Q: The target is a DUF2778 domain-containing protein from Burkholderiales, and the most distinctive feature of its binding site is a phenylalanine on a loop.
Target sequence: MPWEYSQRSGQLRFNGENVATAYSGTGAGRNNPDMEAHSNVGPIPRGQYRIGFARDTATYGPHVMSLAPVGNTGRGRTAFLVHGDNTRHDAPQGCIILPRNARNSMSSSHDTTLNVVE
Starting binder, a nanobody: QVKLEESGGGSVQAGGSLRLSCAASGHTPSNYAMGWFRQVPGKEREGVARISRSDGFTWYADSVRDRFTISQDNAKNTVYLQMNSLKLEDTAIYYCTLEYYESPDSPELHTVWGQGTQVTVSS

Co-folded model of the target and the binder:
Amino acid sequence: MPWEYSQRSGQLRFNGENVATAYSGTGAGRNNPDMEAHSNVGPIPRGQYRIGFARDTATYGPHVMSLAPVGNTGRGRTAFLVHGDNTRHDAPQGCIILPRNARNSMSSSHDTTLNVVE
Amino acid sequence: QVKLEESGGGSVQAGGSLRLSCAASGHTPSNYAMGWFRQVPGKEREGVARISRSDGFTWYADSVRDRFTISQDNAKNTVYLQMNSLKLEDTAIYYCTLEYYESPDSPELHTVWGQGTQVTVSS
Repeated sequence: MPWEYSQRSGQLRFNGENVATAYSGTGAGRNNPDMEAHSNVGPIPRGQYRIGFARDTATYGPHVMSLAPVGNTGRGRTAFLVHGDNTRHDAPQGCIILPRNARNSMSSSHDTTLNVVE
Repeated sequence: QVKLEESGGGSVQAGGSLRLSCAASGHTPSNYAMGWFRQVPGKEREGVARISRSDGFTWYADSVRDRFTISQDNAKNTVYLQMNSLKLEDTAIYYCTLEYYESPDSPELHTVWGQGTQVTVSS
């Protein structure tokens, strides 16, 4: 069973079990499925993504994975990442904000598929 | 562009071993991960194993953990998949992959696929 992320609850699940509570989006768009198509505001859009390998970044901090849309996913938005929180506690570009222990679990998992659901 | 050359596939009896190799050549990025996917006819491709060039971090599917070992020779840009205790359900086409980002801050994941090599396990 792949990874599953709920836009509304922010719940990240693996094999049906809760792993962490995350968030995506900013302001009125934070965890708001109705705004998934709004660039720079809404959460990561529903659909399937491939989880890339983890790397350290200058801009987004350590242990960051990219989420590559599969098929017609993303609602015209791109550049989705999984990374740690920032001082503003927001994710305007639709990245999924996860603590390091959850990022470690995701990057070491046998399943590289993430399904984003409402 | 990077090119992948796979070798080592073939037929083996259950309980046996095979070693797959995949060499990357051409314009290779400074940081990348290499690995293996497999596909059983009528099913979707599934990840098998992956190794990160920079820190050697390895990842394995639960179905192959403790039986398969991925390793790398960074001087040759080559990865190996040692497949031990092979089972009938390991029969598949195995594809070498190379994943990279243009730079650490670049969000786009690029994936290069090999042409695949058949592994057949018989009883």
What surrounds that phenylalanine?

A: It is target Phe53, and all three binder loops reach it: Ala33 from CDR1, Arg50 from CDR2 and Tyr101 from CDR3. CDR3 also runs along target Arg55, Ala58, Thr59, Ser66 and Ala79, while CDR2 meets target Ser108 to His110. Numbering simply counts along each chain, not by an antibody scheme. Every structure and binding outcome discussed here comes from a structure prediction model, not from an experiment.

Q: Start in CDR3, with Ser106 to Gln and Leu109 to Ser together. Ser106 uses its backbone to hydrogen-bond target Arg55, and Leu109 packs against target Gly52 and Ala68. Does predicted binding go down?

A: Yes, it goes down a long way, so the starting design remains the baseline. The model gives no reliable placement for the new residues. Swapping greasy Leu109 for small, polar Ser may cost hydrophobic contact, but the pair is not separated.

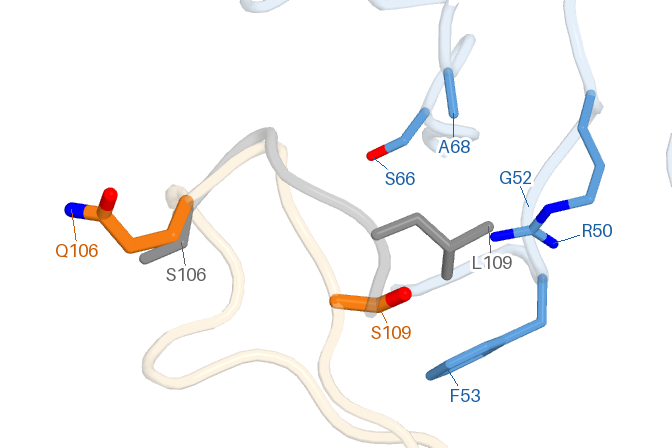
Close-up of the Leu109 to Ser and Ser106 to Gln substitutions, with old side chains gray, new ones orange and target residues Arg50, Gly52, Phe53, Ser66 and Ala68 blue. Dashes in these pictures mark polar contacts in a single prediction; only those that persist from model to model count as bonds in the text.

Q: Next, Arg50 to Tyr in CDR2 with Glu99 to Gly in CDR3. Arg50 packs on target Phe53, and Glu99 only grazes it. Is the predicted effect on affinity enhancing, neutral or detrimental?

A: Detrimental, and strongly so; the baseline is unchanged. No trustworthy contacts can be read for Tyr50 or Gly99. Both substitutions remove a charged side chain, which may matter, though which one matters more is unknown.

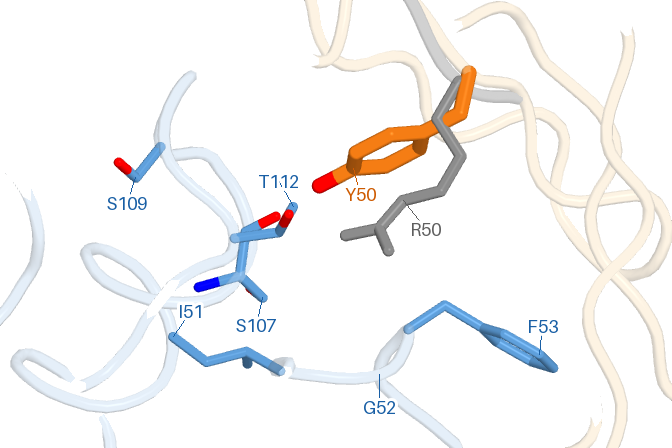
Close-up of the Arg50 to Tyr substitution, laid onto the earlier design's pose, with target residues Ile51, Gly52, Phe53, Ser107, Ser109 and Thr112.

Q: Now two CDR3 residues, Tyr101 to His and Asp105 to Ile. Where does this variant land relative to the baseline?

A: First, what they do. Tyr101 packs on target Phe53, Arg55 and Ser66, and its side chain hydrogen-bonds Arg55 and the backbone of Phe53 and Ser66. Asp105 packs on target Ala58 and Thr59 and hydrogen-bonds the backbone of both, plus the Thr59 side chain. The variant is predicted to land far below the baseline, which stays. Its new contacts are unresolved. Ile cannot hydrogen-bond through its side chain, so losing Asp105's polar contacts is a plausible part of the cost.

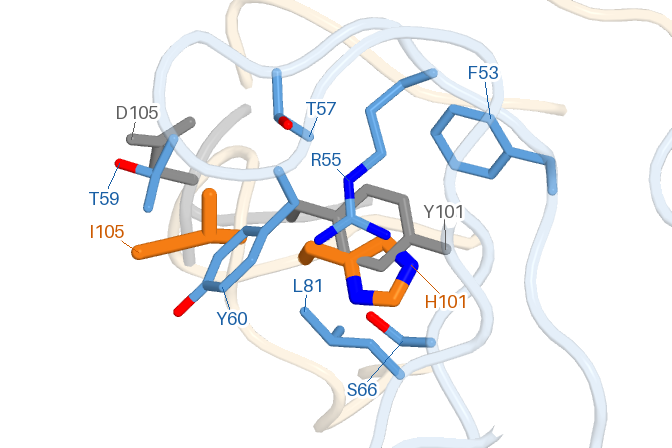
Close-up of the Tyr101 to His and Asp105 to Ile substitutions, laid onto the earlier design's pose, with target residues Phe53, Arg55, Thr57, Thr59, Tyr60, Ser66 and Leu81.

Q: Take Arg50 to Trp with Tyr101 to Gln. Arg50 packs on target Phe53, and Tyr101 has the packing and hydrogen bonds you just described. Is predicted binding going down?

A: Yes, by a large margin, and the baseline holds. Neither new side chain is placed with confidence. Gln is polar but lacks an aromatic ring to set against Phe53, which may contribute; Trp50 changes at the same time, so the blame cannot be assigned.

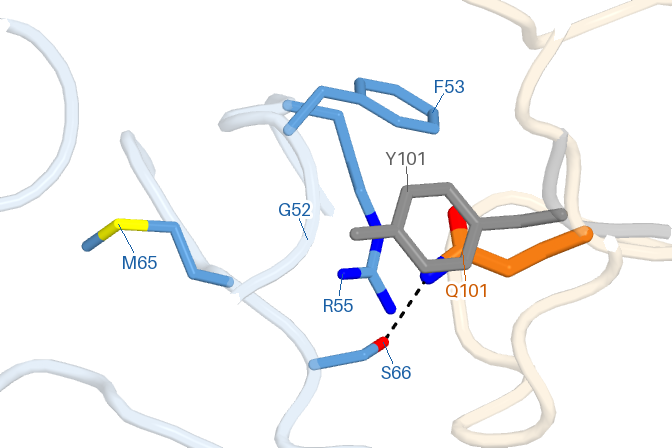
Close-up of the Tyr101 to Gln substitution, with target residues Gly52, Phe53, Arg55, Met65 and Ser66.

Q: Over to CDR1, with Tyr32 to Phe and Ala33 to Val. Tyr32 lightly touches target Phe53, and Ala33 packs against it. How would you classify the predicted effect on affinity?

A: Enhancing. This variant becomes the new baseline, carrying Phe32 and Val33. The contacts look the same as before: Phe32 still brushes Phe53 and Val33 still packs on it. Val is larger than Ala, so it may cover the ring better, but the two substitutions are not tested apart.

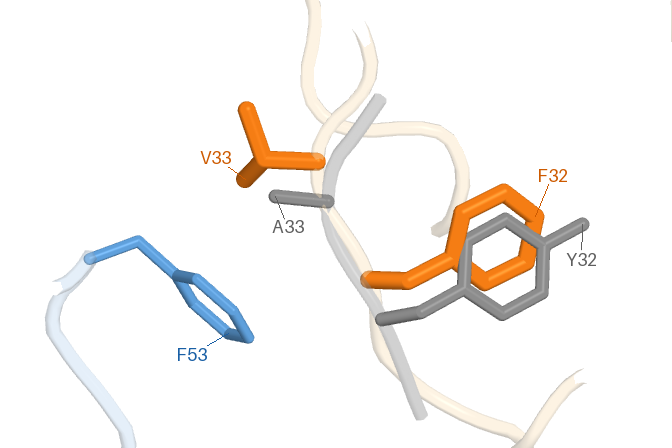
Close-up of the Ala33 to Val and Tyr32 to Phe substitutions, with target residue Phe53.

Q: On that baseline, Phe57 to Leu in CDR2 joins Leu109 to Gln in CDR3. Phe57 makes slight contact with target Ser108, while Leu109 packs on target Gly52 and Ala68. Where does the variant land?

A: Below the baseline by prediction, so it is not carried forward. Leu57 has no steady contact with the target. Gln109 packs on Gly52 and Phe53 and hydrogen-bonds the Phe53 backbone, but contact with Ala68 goes. Binder Glu99 and Thr111 also lose their polar contacts with target Arg50. A polar side chain may suit this greasy spot less well than Leu.

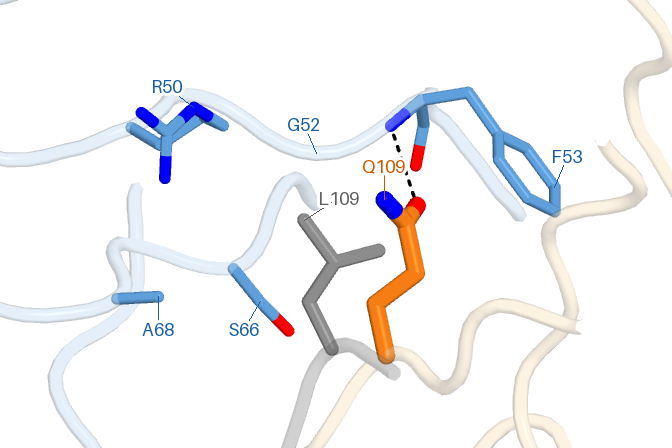
Close-up of the Leu109 to Gln substitution, with target residues Arg50, Gly52, Phe53, Ser66 and Ala68.

Q: Asn31 to Phe in CDR1, with Tyr101 to Asp in CDR3? Asn31 only skims target Phe53, whereas Tyr101 packs on Phe53, Arg55 and Ser66 and hydrogen-bonds there. Does predicted binding drop?

A: It does, sharply, and the baseline stays put. The new contacts cannot be read. Asp could in principle attract Arg55, but it brings no aromatic surface for Phe53, a likely loss given how much Tyr101 touches.

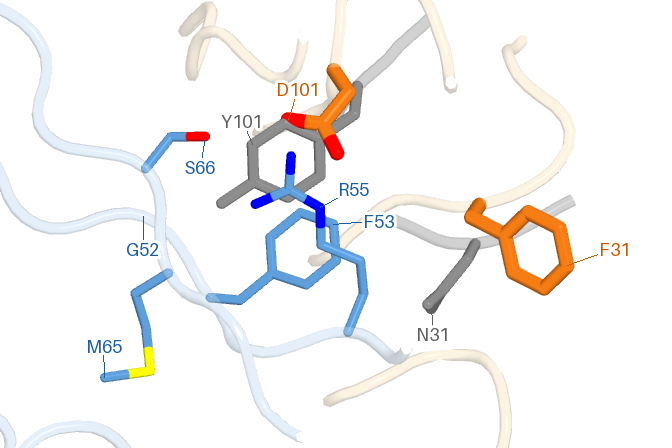
Close-up of the Tyr101 to Asp and Asn31 to Phe substitutions, laid onto the earlier design's pose, with target residues Gly52, Phe53, Arg55, Met65 and Ser66.

Q: Then Ser106 to Asp and Pro107 to Met, neighbours in CDR3. The backbone of Ser106 hydrogen-bonds target Arg55; that of Pro107 hydrogen-bonds target Ser66, and its ring packs on Ala79 and Leu81. Enhancing, neutral or detrimental?

A: Strongly detrimental in the prediction, leaving the baseline as it was. The model is unsure where both residues sit. The earlier contacts do not explain the size of the drop, since an acid beside Arg55 and a greasy Met beside Ala79 both look chemically reasonable.

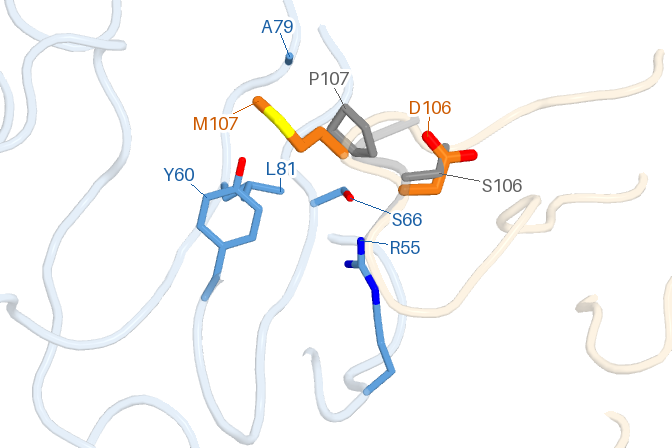
Close-up of the Pro107 to Met and Ser106 to Asp substitutions, with target residues Arg55, Tyr60, Ser66, Ala79 and Leu81.

Q: What about larger rings, Tyr101 to Trp and Pro107 to Phe? Tyr101 pairs packing on target Phe53 with hydrogen bonds, and Pro107 sits on target Ala79 and Leu81. Above the baseline, below it or level?

A: Far below it, as predicted, so nothing is carried forward. There is no dependable pose for either ring. Trp keeps aromaticity but is bulkier and lacks Tyr's hydroxyl; size may be a problem at either position.

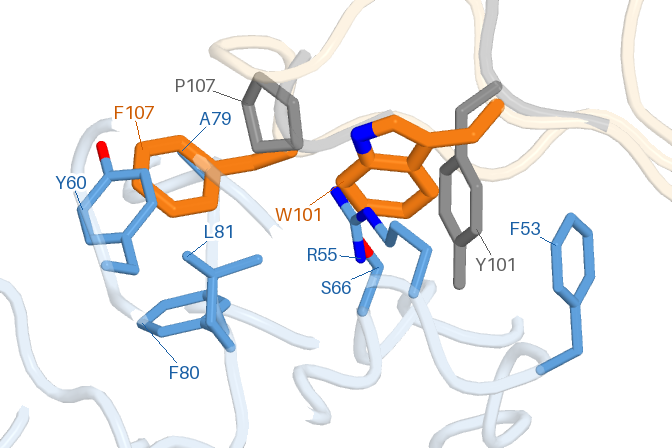
Close-up of the Tyr101 to Trp and Pro107 to Phe substitutions, laid onto the earlier design's pose, with target residues Phe53, Arg55, Tyr60, Ser66, Ala79, Phe80 and Leu81.

Q: Asp105 to His comes with Leu109 to Thr. Asp105 hydrogen-bonds and packs on target Ala58 and Thr59, and Leu109 packs on target Gly52 and Ala68. Is predicted binding reduced?

A: Yes, greatly, and the baseline remains. Contacts for His105 and Thr109 are not resolved. His lacks Asp's negative charge and Thr is less greasy than Leu, so either change could hurt.

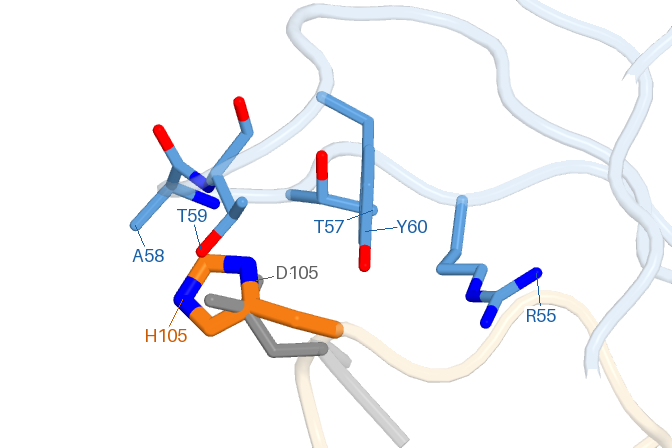
Close-up of the Asp105 to His substitution, laid onto the earlier design's pose, with target residues Arg55, Thr57, Ala58, Thr59 and Tyr60.

Q: Now Tyr101 to Ala and Asp105 to Ser, trimming both of those hydrogen-bonding side chains, one at target Phe53, Arg55 and Ser66, the other at target Ala58 and Thr59. What is the predicted effect?

A: Detrimental, again by a wide margin; the baseline does not move. The model offers no firm placement. Ala has neither ring nor hydroxyl, and Ser is shorter than Asp and uncharged, so lost contact at both places is a reasonable inference.

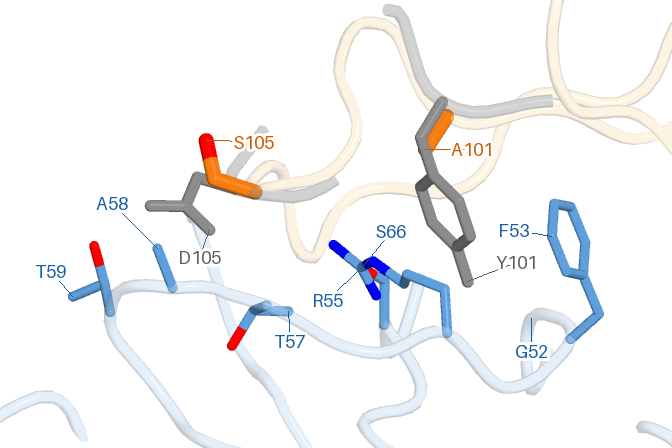
Close-up of the Tyr101 to Ala and Asp105 to Ser substitutions, laid onto the earlier design's pose, with target residues Gly52, Phe53, Arg55, Thr57, Ala58, Thr59 and Ser66.

Q: Arg50 to Ser with Leu109 to Ile: where does that land? In the baseline, Arg50 lightly touches target Phe53 and Thr112, and Leu109 packs on target Gly52 and Ala68.

A: Well below the baseline in the prediction, so the variant is dropped. Neither new residue has a reliable position. Ile is about as greasy as Leu, which makes the loss of Arg50's long, charged side chain a suspect, but not a proven one.

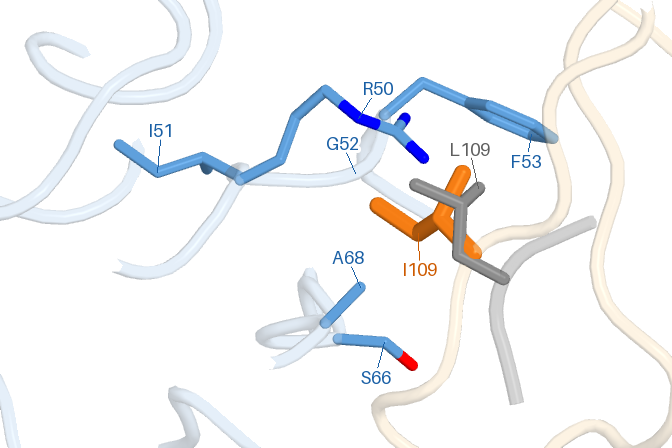
Close-up of the Leu109 to Ile substitution, laid onto the earlier design's pose, with target residues Arg50, Ile51, Gly52, Phe53, Ser66 and Ala68.

Q: Try Leu109 to Phe and Thr111 to Met, both in CDR3. Leu109 has the same packing as before, and Thr111 hydrogen-bonds target Arg50. Does predicted binding go down?

A: No, it goes up instead, and this variant is the new baseline. Phe109 packs on target Arg50, Gly52, Phe53 and Ala68, and Met111 packs on Arg50. Binder Trp59 also gains packing on target Ser109, though Glu99 loses its salt bridge with Arg50. The larger greasy side chains probably cover more of this patch; their shares are unknown.

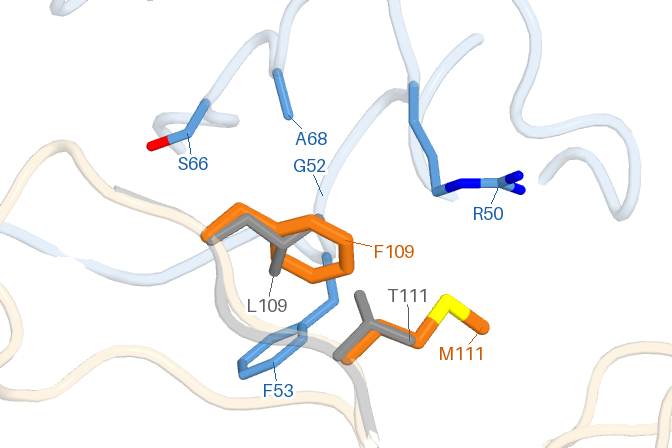
Close-up of the Leu109 to Phe and Thr111 to Met substitutions, with target residues Arg50, Gly52, Phe53, Ser66 and Ala68.

Q: From there, Trp59 to Gly in CDR2 and Phe109 back to Leu. Trp59 hydrogen-bonds the backbone of target Ser107 and packs on Ser108, Ser109 and His110; Phe109 has the packing you just gave. How is the effect classified?

A: Enhancing, by prediction, so Gly59 and Leu109 join the baseline. Gly59 barely meets Ser108 to His110, and Leu109 keeps Arg50, Gly52 and Phe53 but not Ala68. Meanwhile, framework Phe37 packs on target His110 and Thr112, and Glu44 hydrogen-bonds target Gln48. Removing the bulky Trp may let the framework come closer, though the pair leaves that open.

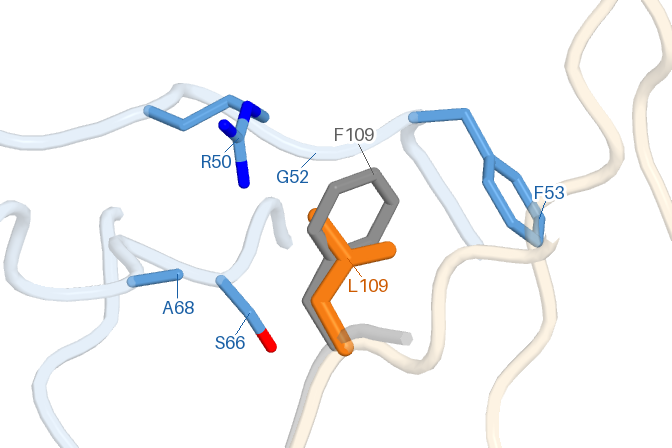
Close-up of the Phe109 to Leu substitution, with target residues Arg50, Gly52, Phe53, Ser66 and Ala68.

Q: Phe32 back to Tyr, with Phe57 to Arg in CDR2? Phe32 grazes target Phe53, and Phe57 packs on target Ser108. Where does this variant sit against the baseline?

A: Below it in the prediction, and the baseline is kept. Tyr32 touches Phe53 as lightly as Phe32 did. Arg57 makes only faint contact with Ser108, and the backbone hydrogen bond between binder Tyr60 and Ser108 disappears. Losing Phe57's greasy packing may contribute.

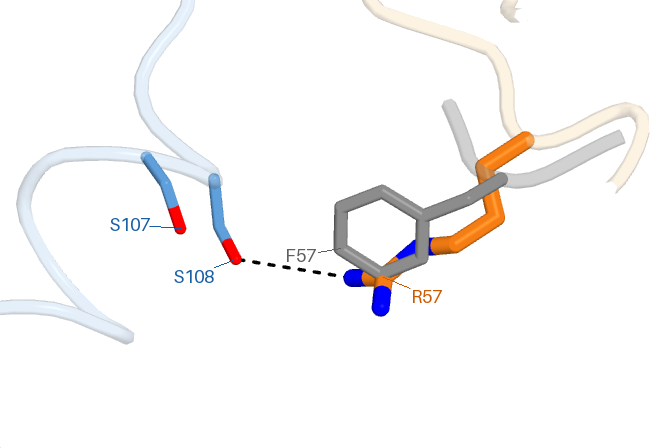
Close-up of the Phe57 to Arg substitution, with target residues Ser107 and Ser108.

Q: Phe57 to Arg again, now with Glu108 to Tyr in CDR3. Phe57 packs on target Ser108, and Glu108 has no steady target contact. Is predicted binding going down?

A: Yes, a great deal, so the baseline stands. Yet contacts appear: Arg57 hydrogen-bonds Ser108, Tyr108 packs on target Ala79, Pro107 packs on Leu81, and Glu99 regains its salt bridge with target Arg50. Against that, the Phe37 and Glu44 contacts vanish. Losing that framework contact may outweigh the gains, but the contacts alone do not settle it.

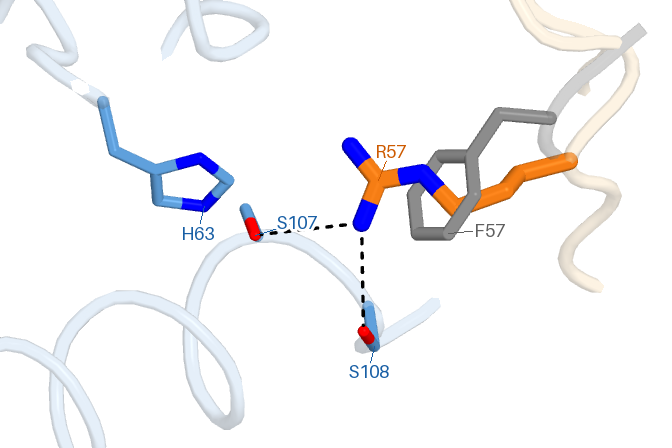
Close-up of the Phe57 to Arg substitution, with target residues His63, Ser107 and Ser108.

Q: And Tyr101 to Ile with Pro107 to Asp? Tyr101 still packs on target Phe53, Arg55 and Ser66 with its hydrogen bonds, and Pro107 packs on Ala79 while its backbone bonds Ser66. Enhancing, neutral or detrimental?

A: Detrimental by prediction, and the baseline is retained. Ile101 packs on Phe53 and Arg55 but loses every hydrogen bond Tyr101 made. Asp107 keeps both of Pro107's contacts, Glu99 regains its salt bridge with target Arg50, and Leu109 packs on Ser66. The lost hydrogen bonds are the likeliest cause, since Ile's side chain cannot make them.

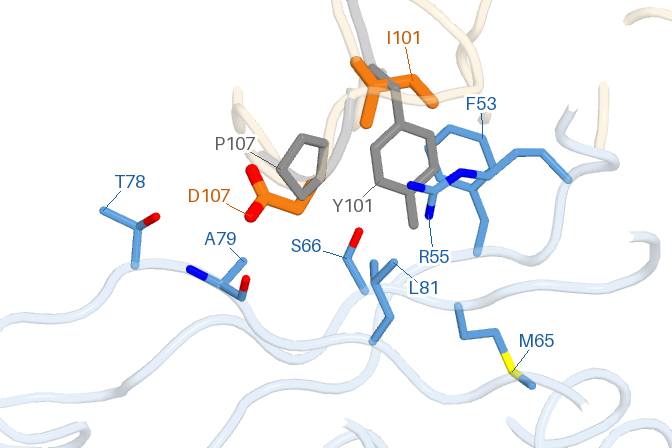
Close-up of the Tyr101 to Ile and Pro107 to Asp substitutions, with target residues Phe53, Arg55, Met65, Ser66, Thr78, Ala79 and Leu81.

Q: Which design finishes best, and how does it differ from the start?

A: The baseline with Phe32, Val33, Gly59 and Met111; position 109 is Leu again. It is predicted to bind far better than the start, with a confidently modelled interface.
Final binder sequence: QVKLEESGGGSVQAGGSLRLSCAASGHTPSNFVMGWFRQVPGKEREGVARISRSDGFTGYADSVRDRFTISQDNAKNTVYLQMNSLKLEDTAIYYCTLEYYESPDSPELHMVWGQGTQVTVSS

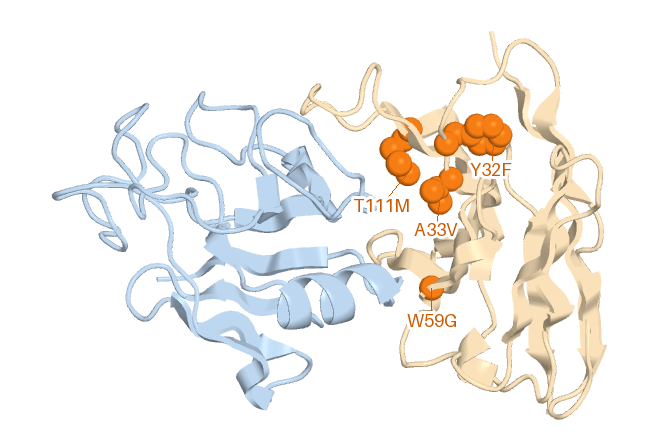
The whole final complex, with the target pale blue, the binder pale orange and the side chains that differ from the start shown as orange spheres.

Q: So what does this target want from a binder?

A: The predictions favor keeping Tyr101, whose ring meets target Phe53 while its side chain hydrogen-bonds around Arg55 and Ser66. His, Gln, Asp, Trp, Ala and Ile all fare worse there, always alongside a second substitution. They also favor Asp105, an acid for Ala58 and Thr59; Ile, His and Ser all come with large losses.

Arg50 looks worth keeping, as Tyr, Trp and Ser each appear in much weaker variants. Position 109 seems to want a large greasy side chain: Leu and Phe both occur in improved designs, while Ser, Thr and Gln do not. Ile fails too, but only beside the loss of Arg50. Val33 against Phe53 and Met111 against target Arg50 belong to improved pairs, so their own credit is uncertain.

At position 57, Phe is favored over Leu or Arg. At 59, Gly is acceptable, perhaps because it leaves the framework room to reach His110 and Gln48. Ser106 and Pro107 work partly through their backbones, and no replacement tried there helps. What to avoid, then, is stripping the ring or hydrogen bonds from 101, the acid from 105, or the grease from 109.